Engineer: A helix glutamate held by two binder tyrosines marks our site on small ribosomal subunit protein uS8, from the Microgenomates group.

The target is: MNSIADMTTIIRNGYLARKRSVDLPYSKSKNDIAKKLLEIGFLEALESKDKKTLKILLRYNNNEPAIKGIELISKPSLRVYASSKAIPKVLSGLGEVVISTNKGILTGAEARKMKSGGELILKVW

The starting nanobody is: EVQLVESGGGLVQPGGSLRLSCAASGRTFSKYTVAWFRQAPGQEREFVAGISSKSGKPLYADSVRGRFTNSRDNSKNTLYLQMNSLRAEDTAVYYCAAGVARREDYSYNEGVYIYWGQGTLVTVSS

A model of the two together, with the target as the first chain:
């Protein structure tokens, strides 16, 4: 079972249930992706004491989820890569792609600016 | 990425003063809410002082209000904490942190801080 896929499902279901927070098993990759989502305004906060549980505080704007949708792009069975010029835009720039690069976890906008390609992890809007 | 390095800690007598500095490396330091936290032995880490990226308004924990002054120099990518009238209970490791507090009431919550320094020890002892 793909742990990043589990993360996207847990976040999506947490918003559908109007939860304040969700918990998932900690990993560095999940933490790094969550930090990027927090930084660009899709999450409220993160808590990862002891590095056993990653607690994600979900963000709501005017009682509406900050994340309208979150979808995995790369799967263990099919990894998806793009050069910096081929990185897709989400909702004409209103959403973002999260990309794993040799410079770390970046948004599509950051990767295009840095002219860095990588593995497309997920999209969020 | 933001890397944070604290300096200025040391041993001081009660009633004394210290100035802590936090040097940031990163071109986006001005975009972040920045704060000082501290952790005494056997205690949980606690908020000390913060500066919102949006308002620039300094925020203080009640225990340090009036004694500590928090300031930011974005041109030097440096955060400062001037600590006056130090007391034994101020003994702690002080951490610099940078994060994204979309609401100012969340600036006190360590869960919004993404980047952390290694800490600098302040000991207040006679």
């Amino acid at each position: 079972m793909n742990s990043i896929a589990d993360m996207t499902t847990i976040i999506r279901n947490g918003y559908l249930a109007r939860k304040r927070s969700v918990d998932l098993p900690y990993s560095k990759s999940k933490n790094d992706i969550a930090k990027k989502l927090l930084e660009i305004g899709f999450l409220e906060a993160l808590e990862s004491k002891d590095k056993k549980t990653l607690k994600i505080l979900l963000r709501y704007n005017n009682n509406e989820p900050a994340i309208k949708g979150i979808e995995l792009i790369s799967k263990p069975s099919l990894r998806v890569y793009a050069s910096s010029k081929a990185i897709p835009k989400v909702l004409s720039g209103l959403g973002e792609v999260v990309i794993s690069t040799n410079k770390g976890i970046l948004t599509g906008a950051e990767a295009r600016k840095m002219k860095s390609g990588g593995e497309l992890i997920l999209k969020v809007w | 990425e933001v890397q944070l390095v604290e300096s200025g800690g040391g041993l001081v007598q009660p009633g004394g003063s210290l100035r802590l500095s936090c040097a940031a490396s990163g071109r986006t330091f001005s975009k972040y809410t920045v704060a000082w936290f501290r952790q005494a032995p056997g205690q949980e880490r606690e908020f000390v002082a913060g500066i919102s990226s949006k308002s620039g308004k300094p925020l203080y924990a009640d225990s340090v209000r009036g004694r500590f002054t928090n300031s930011r120099d974005n041109s030097k990518n440096t955060l400062y904490l001037q600590m006056n009238s130090l007391r034994a209970e101020d003994t702690a490791v002080y951490y610099c942190a940078a994060g994204v507090a979309r609401r100012e009431d969340y600036s006190y919550n360590e869960g919004v801080y993404i980047y952390w320094g290694q800490g600098t020890l302040v000991t207040v002892s006679s």

Analyst: That is target Glu39, hydrogen-bonded by binder Tyr32 in CDR1 and Tyr115 in CDR3, numbering sequentially along each chain rather than by an antibody scheme. CDR3 also reaches the target's strand at Glu44 to Leu46 and its loop residue Arg59. All structures and binding effects here are computed predictions, not laboratory measurements.

Engineer: The first trial is p.Arg102Gln in CDR3, where the arginine lies against target Arg59. Is the prediction better, worse or a tie?

Analyst: Better, and this becomes the working design. Gln102 stays against Arg59 and hydrogen-bonds to it. Replacing repulsion between two positive charges with a polar bond probably explains the gain.

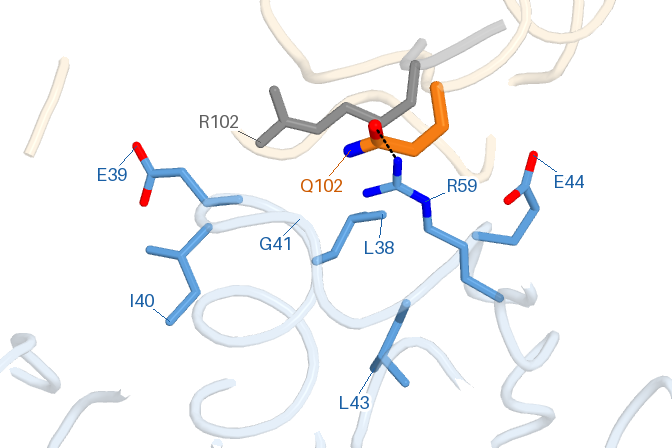
The p.Arg102Gln mutation, with the old side chain gray, the new one orange, and target residues including Glu44 and Arg59 blue. Throughout, dashed lines are the polar contacts of just the one model drawn; the text goes by what most predictions agree on, which may be fewer bonds.

Engineer: Would p.Gln102Asp, replacing that glutamine bonded to target Arg59, be predicted to mature affinity?

Analyst: No, predicted affinity erodes sharply, so Gln102 stays. No reliable binding pose emerges. Although aspartate could pair with arginine, it may be too short, or be repelled by nearby target Glu44.

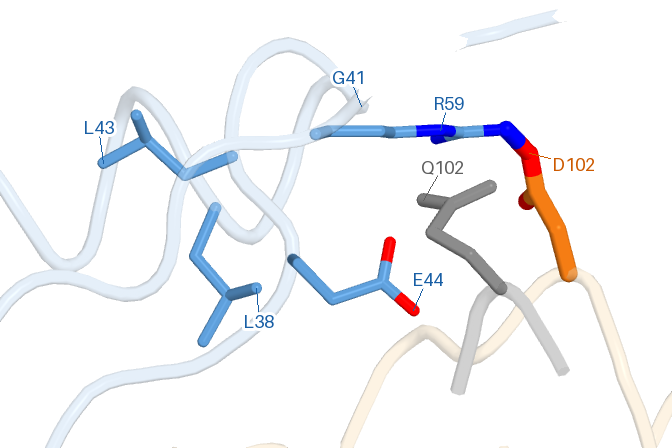
The p.Gln102Asp mutation with target Leu43, Glu44 and Arg59.

Engineer: Gly111 in CDR3 makes a backbone-to-backbone hydrogen bond with target Leu46. Which way does modelled binding move with p.Gly111Leu?

Analyst: Steeply downward, and the glycine stays. The binder cannot be placed with confidence. I suspect that backbones approaching this closely leave little room for a side chain.

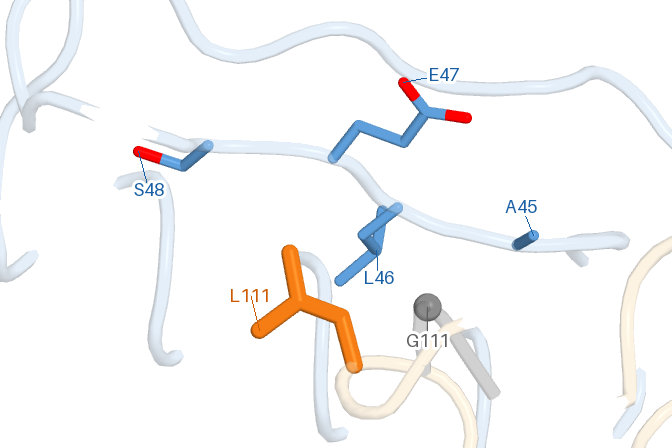
The p.Gly111Leu mutation with target Ala45, Leu46 and Glu47.

Engineer: Arg103 in CDR3 only grazes target Glu44. How would you tag p.Arg103Asn?

Analyst: Predicted far worse, so it is dropped. There is no dependable pose, and the faint original contact does not explain such a loss. A long, positive side chain may matter near this acidic surface.

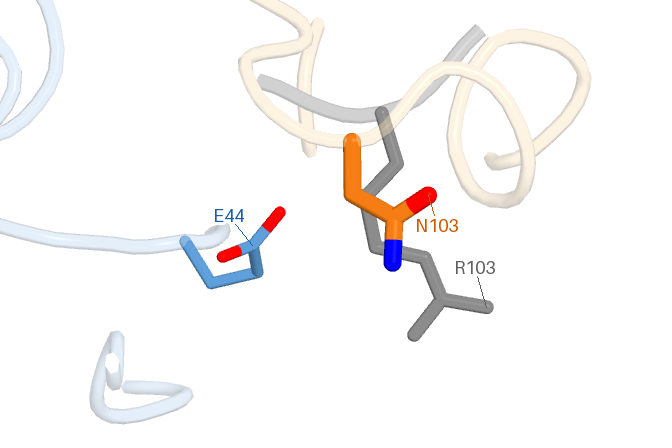
The p.Arg103Asn mutation with target Glu44.

Engineer: Asn109 in CDR3 brushes target Ala45. Does p.Asn109Tyr count as affinity-maturing?

Analyst: Yes, predicted affinity improves, and Tyr109 joins the working design. It rests against target Ala45, Glu47 and Leu57 and hydrogen-bonds to Glu47. The ring seems to cover strand surface that asparagine hardly reaches.

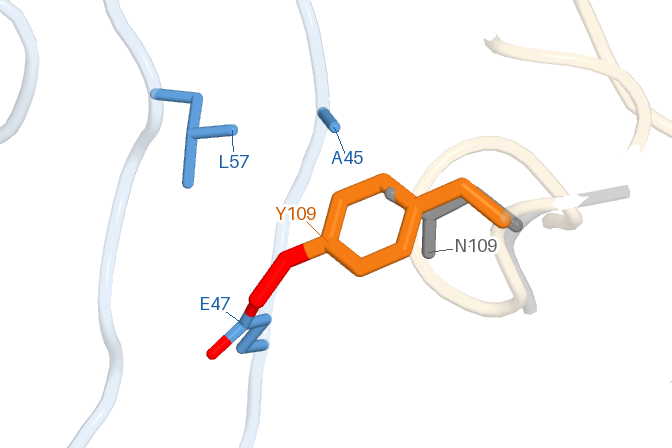
The p.Asn109Tyr mutation with target Ala45, Glu47 and Leu57.

Engineer: Where does binding go with p.Gly111Ser, at the glycine paired with target Leu46?

Analyst: Far downward in the prediction, so the working design is unchanged. No trustworthy pose results. Even a small side chain may crowd the strand, or the loop may need backbone angles that only glycine adopts easily.

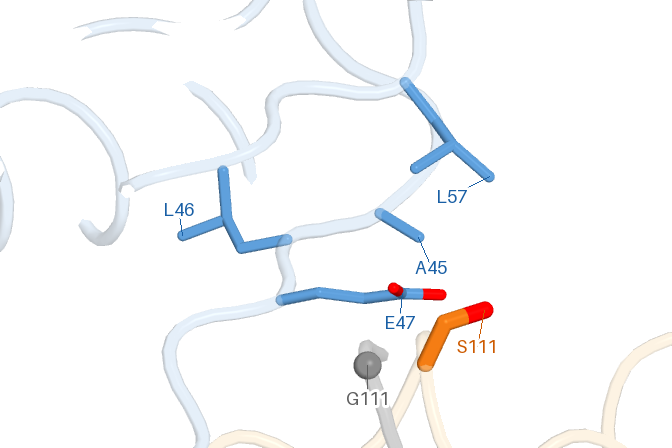
The p.Gly111Ser mutation with target Ala45, Leu46, Glu47 and Leu57.

Engineer: And p.Gly111Tyr, at the same backbone contact with target Leu46: better, worse or a tie?

Analyst: Computed to be much worse, and set aside. The pose is again uncertain. Aliphatic, small polar and aromatic replacements all fare badly, which suggests the trouble is having a side chain at all.

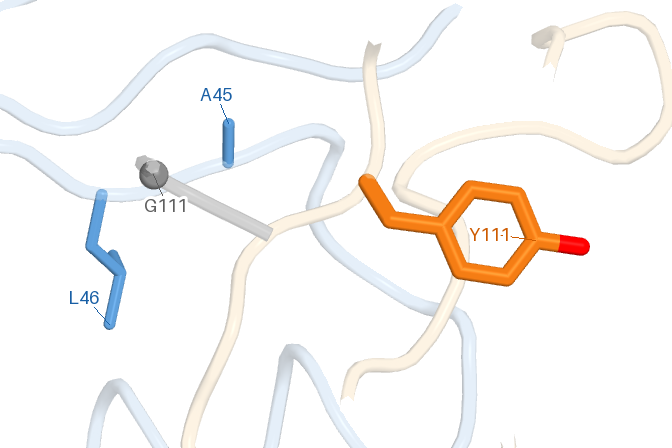
The p.Gly111Tyr variant laid onto the earlier design's pose, with target Ala45 and Leu46.

Engineer: Binder Tyr115 leans on target Glu39 and hydrogen-bonds to it. Would p.Tyr115Glu mature affinity?

Analyst: No, it erodes predicted affinity, and Tyr115 stays. Glu115 only skims target Lys35, although binder Ile114 gains a backbone hydrogen bond to that lysine. The likely cost is losing the bond to Glu39 while bringing a negative charge near it.

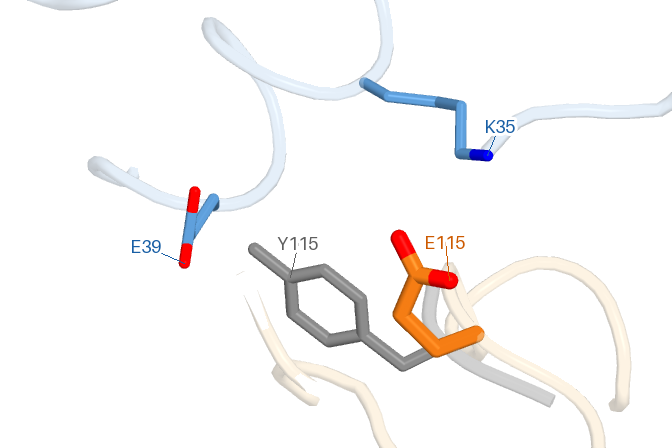
The p.Tyr115Glu mutation with target Lys35 and Glu39.

Engineer: Binder Tyr32 also touches and hydrogen-bonds to target Glu39. Which direction does p.Tyr32Trp take us?

Analyst: Downward in modelled binding, so Tyr32 remains. Tryptophan still lies against Glu39, but the hydrogen bond is gone. A larger ring apparently cannot substitute for a well-placed hydroxyl.

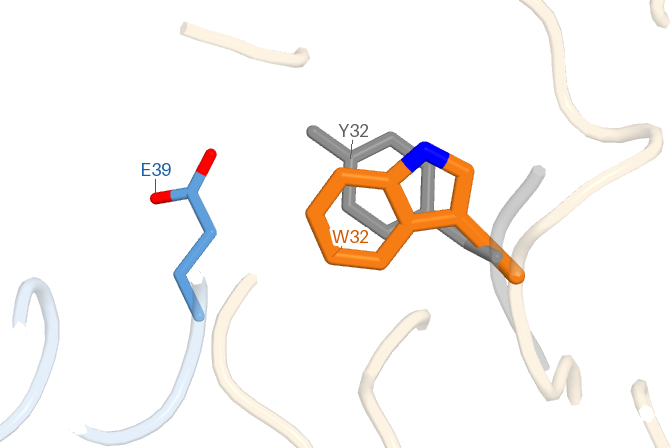
The p.Tyr32Trp mutation with target Glu39.

Engineer: Next is p.Arg27Lys/p.Gln102Tyr/p.Arg103Lys. Arg27 in CDR1 forms salt bridges with target Glu39 and Glu110 but sits near the like charge of target Lys36. Gln102 bonds to target Arg59, and Arg103 grazes target Glu44. Which tag fits?

Analyst: Predicted better, and all three enter the working design. Tyr102 nestles against target Leu38, Gly41 and Arg59, hydrogen-bonding to the backbone of Leu38, Glu39 and Gly41. Lys103 settles against target Glu44, while Lys27 keeps only a faint contact with target Glu110. Elsewhere, the binder's own Glu110 gains a salt bridge to target Lys49, and binder Val100 eases away from Glu39. Anchoring the tyrosine at the helix end plausibly helps, but this trial cannot apportion credit.

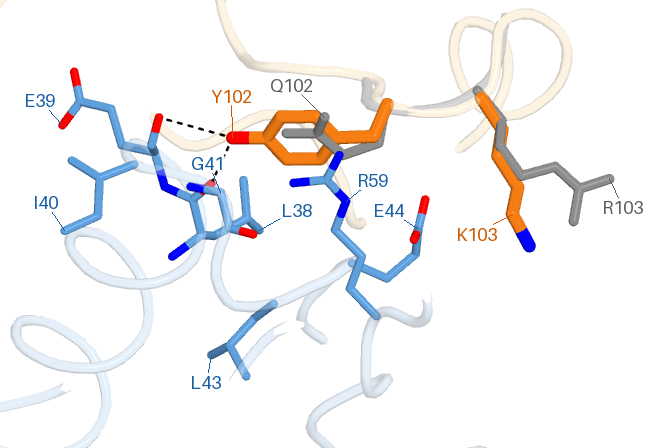
The p.Gln102Tyr/p.Arg103Lys mutations with target Leu38, Glu39, Gly41, Glu44 and Arg59.

Engineer: Is p.Tyr102Thr affinity-maturing? It replaces the ring lying between the target's helix end and Arg59.

Analyst: No, expected affinity falls a long way, and Tyr102 is kept. Threonine touches target Glu44 and Arg59 and hydrogen-bonds to Glu44, but the backbone bonds vanish, and binder Lys103 loses its packing against Glu44. Threonine is probably too short to reach the helix end.

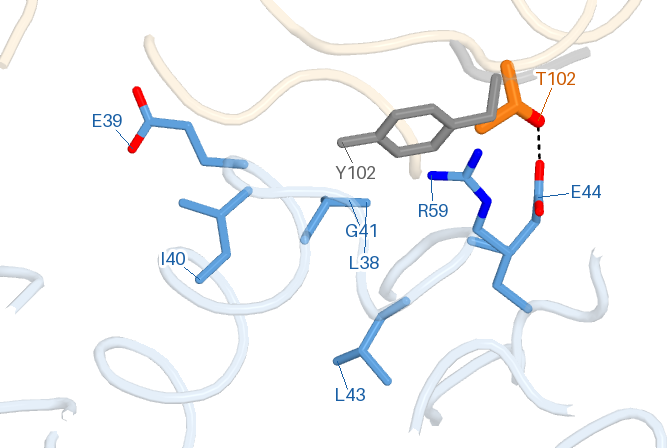
The p.Tyr102Thr mutation with target Leu38, Gly41, Glu44 and Arg59.

Engineer: Take p.Tyr102His/p.Tyr106Phe/p.Tyr109Phe, all in CDR3. Tyr102 holds the target's helix end, Tyr106 rests on target Glu44, and Tyr109 covers target Ala45 and bonds to Glu47. Which way does binding move?

Analyst: Downward, as modelled, so none is carried forward. His102 hydrogen-bonds instead to target Arg59 and the Leu43 backbone. Phe106 contacts target Glu44 and Leu57, and Phe109 keeps its packing without the Glu47 bond. Binder Val100 returns to target Glu39, but the salt bridge from binder Glu110 to target Lys49 is lost. Missing hydroxyl bonds at 102 and 109 could be responsible, though the effects are not separated.

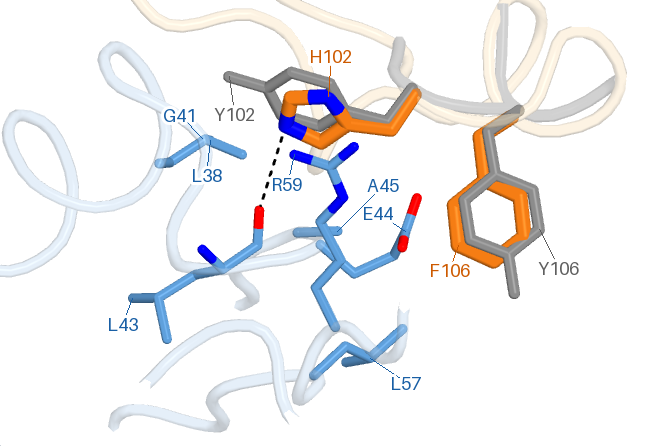
The p.Tyr102His/p.Tyr106Phe mutations with target Leu43, Glu44, Leu57 and Arg59.

Engineer: Tag p.Tyr106Met, which replaces the ring resting on target Glu44.

Analyst: About a tie in predicted binding, and the working design keeps Tyr106. Methionine makes only glancing contacts with target Glu44, Ala45 and Leu57, so the ring's packing seems to contribute little.

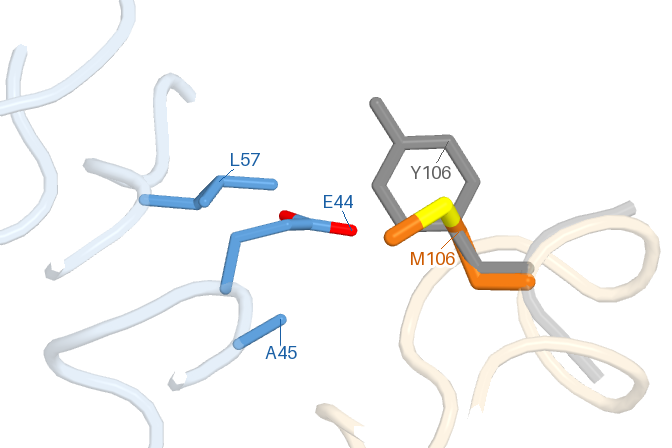
The p.Tyr106Met mutation with target Glu44, Ala45 and Leu57.

Engineer: Val100 in CDR3 lightly touches target Leu38 and Glu39. Would p.Val100Leu mature affinity?

Analyst: No, computed affinity erodes badly, and valine stays. Leucine makes fuller contact with Glu39, so the contacts do not explain the loss. Perhaps the extra bulk or different branching strains the loop.

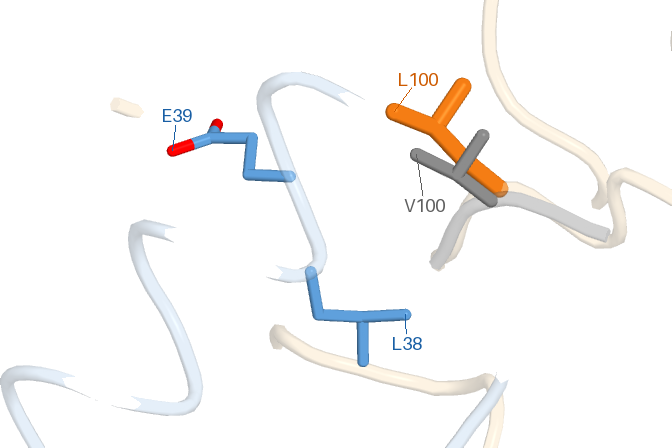
The p.Val100Leu mutation with target Leu38 and Glu39.

Engineer: Binder Tyr109 lies over target Ala45 and Glu47, bonding to the latter. Where does p.Tyr109Met send binding?

Analyst: Downward in the prediction, so Tyr109 is retained. Methionine merely brushes target Ala45, Glu47 and Leu57, and binder Glu110 loses its salt bridge to target Lys49. A flexible chain with no hydroxyl probably holds this stretch less firmly against the strand.

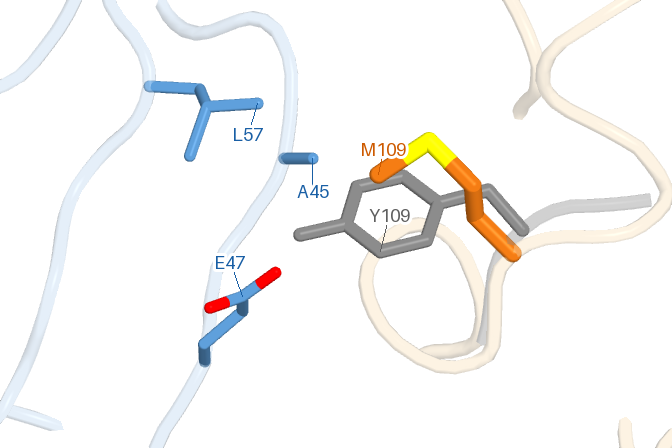
The p.Tyr109Met mutation with target Ala45, Glu47 and Leu57.

Engineer: Binder Tyr102 bonds to the backbone of target Leu38, Glu39 and Gly41. Is p.Tyr102Phe better, worse or a tie?

Analyst: Predicted worse, and not adopted. Phenylalanine stays against target Arg59 but loses the helix end, while binder Val100 regains its packing against Glu39. Only the hydroxyl is removed, which supports the inference that its backbone bonds matter.

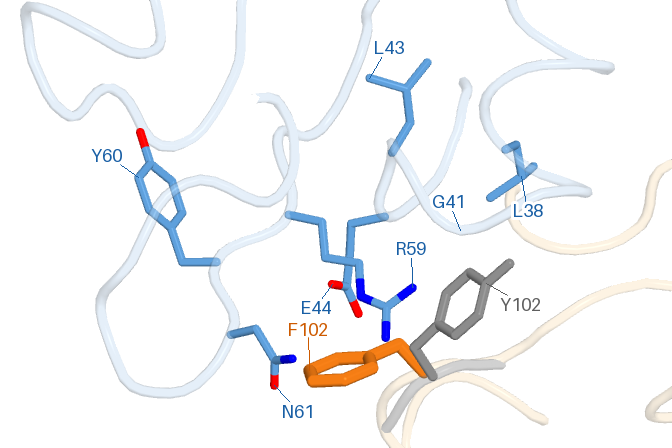
The p.Tyr102Phe mutation with target Leu38, Gly41 and Arg59.

Engineer: Binder Gly111 still pairs with the backbone of target Leu46. Would p.Gly111Leu mature affinity in the present working design?

Analyst: No, predicted affinity again drops steeply, and glycine stays. The binder takes a different pose, with Leu111 just skimming target Ala45, Leu46 and Glu47 and the backbone bond gone. Gains elsewhere apparently do not relieve the need for glycine.

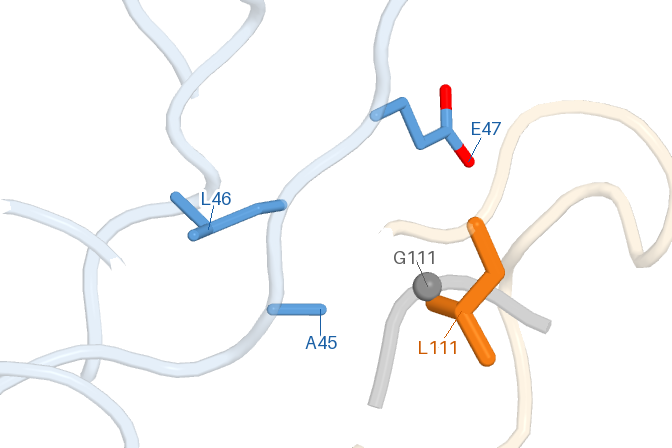
The p.Gly111Leu mutation beside target Ala45, Leu46 and Glu47.

Engineer: Which design comes out best overall?

Analyst: The one carrying p.Arg27Lys/p.Arg102Tyr/p.Arg103Lys/p.Asn109Tyr. It is predicted to bind far better than the start, and its interface is modelled with confidence.

Its sequence is: EVQLVESGGGLVQPGGSLRLSCAASGKTFSKYTVAWFRQAPGQEREFVAGISSKSGKPLYADSVRGRFTNSRDNSKNTLYLQMNSLRAEDTAVYYCAAGVAYKEDYSYYEGVYIYWGQGTLVTVSS

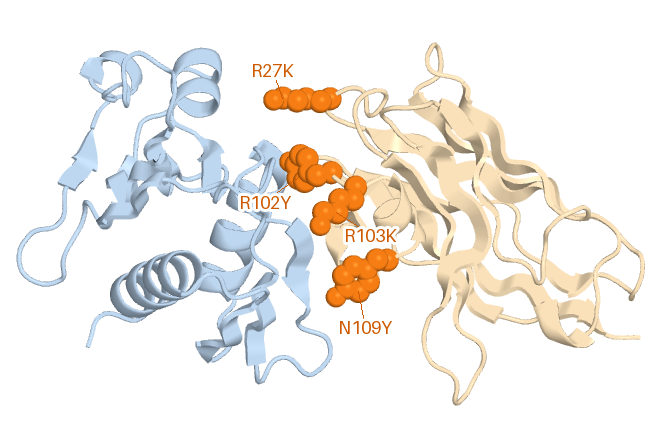
The whole final complex, with the target pale blue, the binder pale orange, and side chains that differ from the start as orange spheres.

Engineer: So what does this target want from a binder?

Analyst: The predictions favor tyrosines that both pack and hydrogen-bond: binder Tyr32 and Tyr115 at target Glu39, Tyr102 at the backbone of the helix end, and Tyr109 at target Glu47. They strongly favor glycine at binder 111, pairing with target Leu46, along with valine over leucine at 100 and a long, positive side chain at 103. Binder Ile114 lies along the helix, and binder Glu110 and framework Glu44 form salt bridges with target Lys49, though no trial changes those three. Binder position 106 looks more forgiving, accepting methionine.

The predictions argue against any side chain at binder 111, arginine or short residues at 102, and acidic residues at 102 or 115. They also disfavor giving up a bonded tyrosine hydroxyl, even when an aromatic ring remains.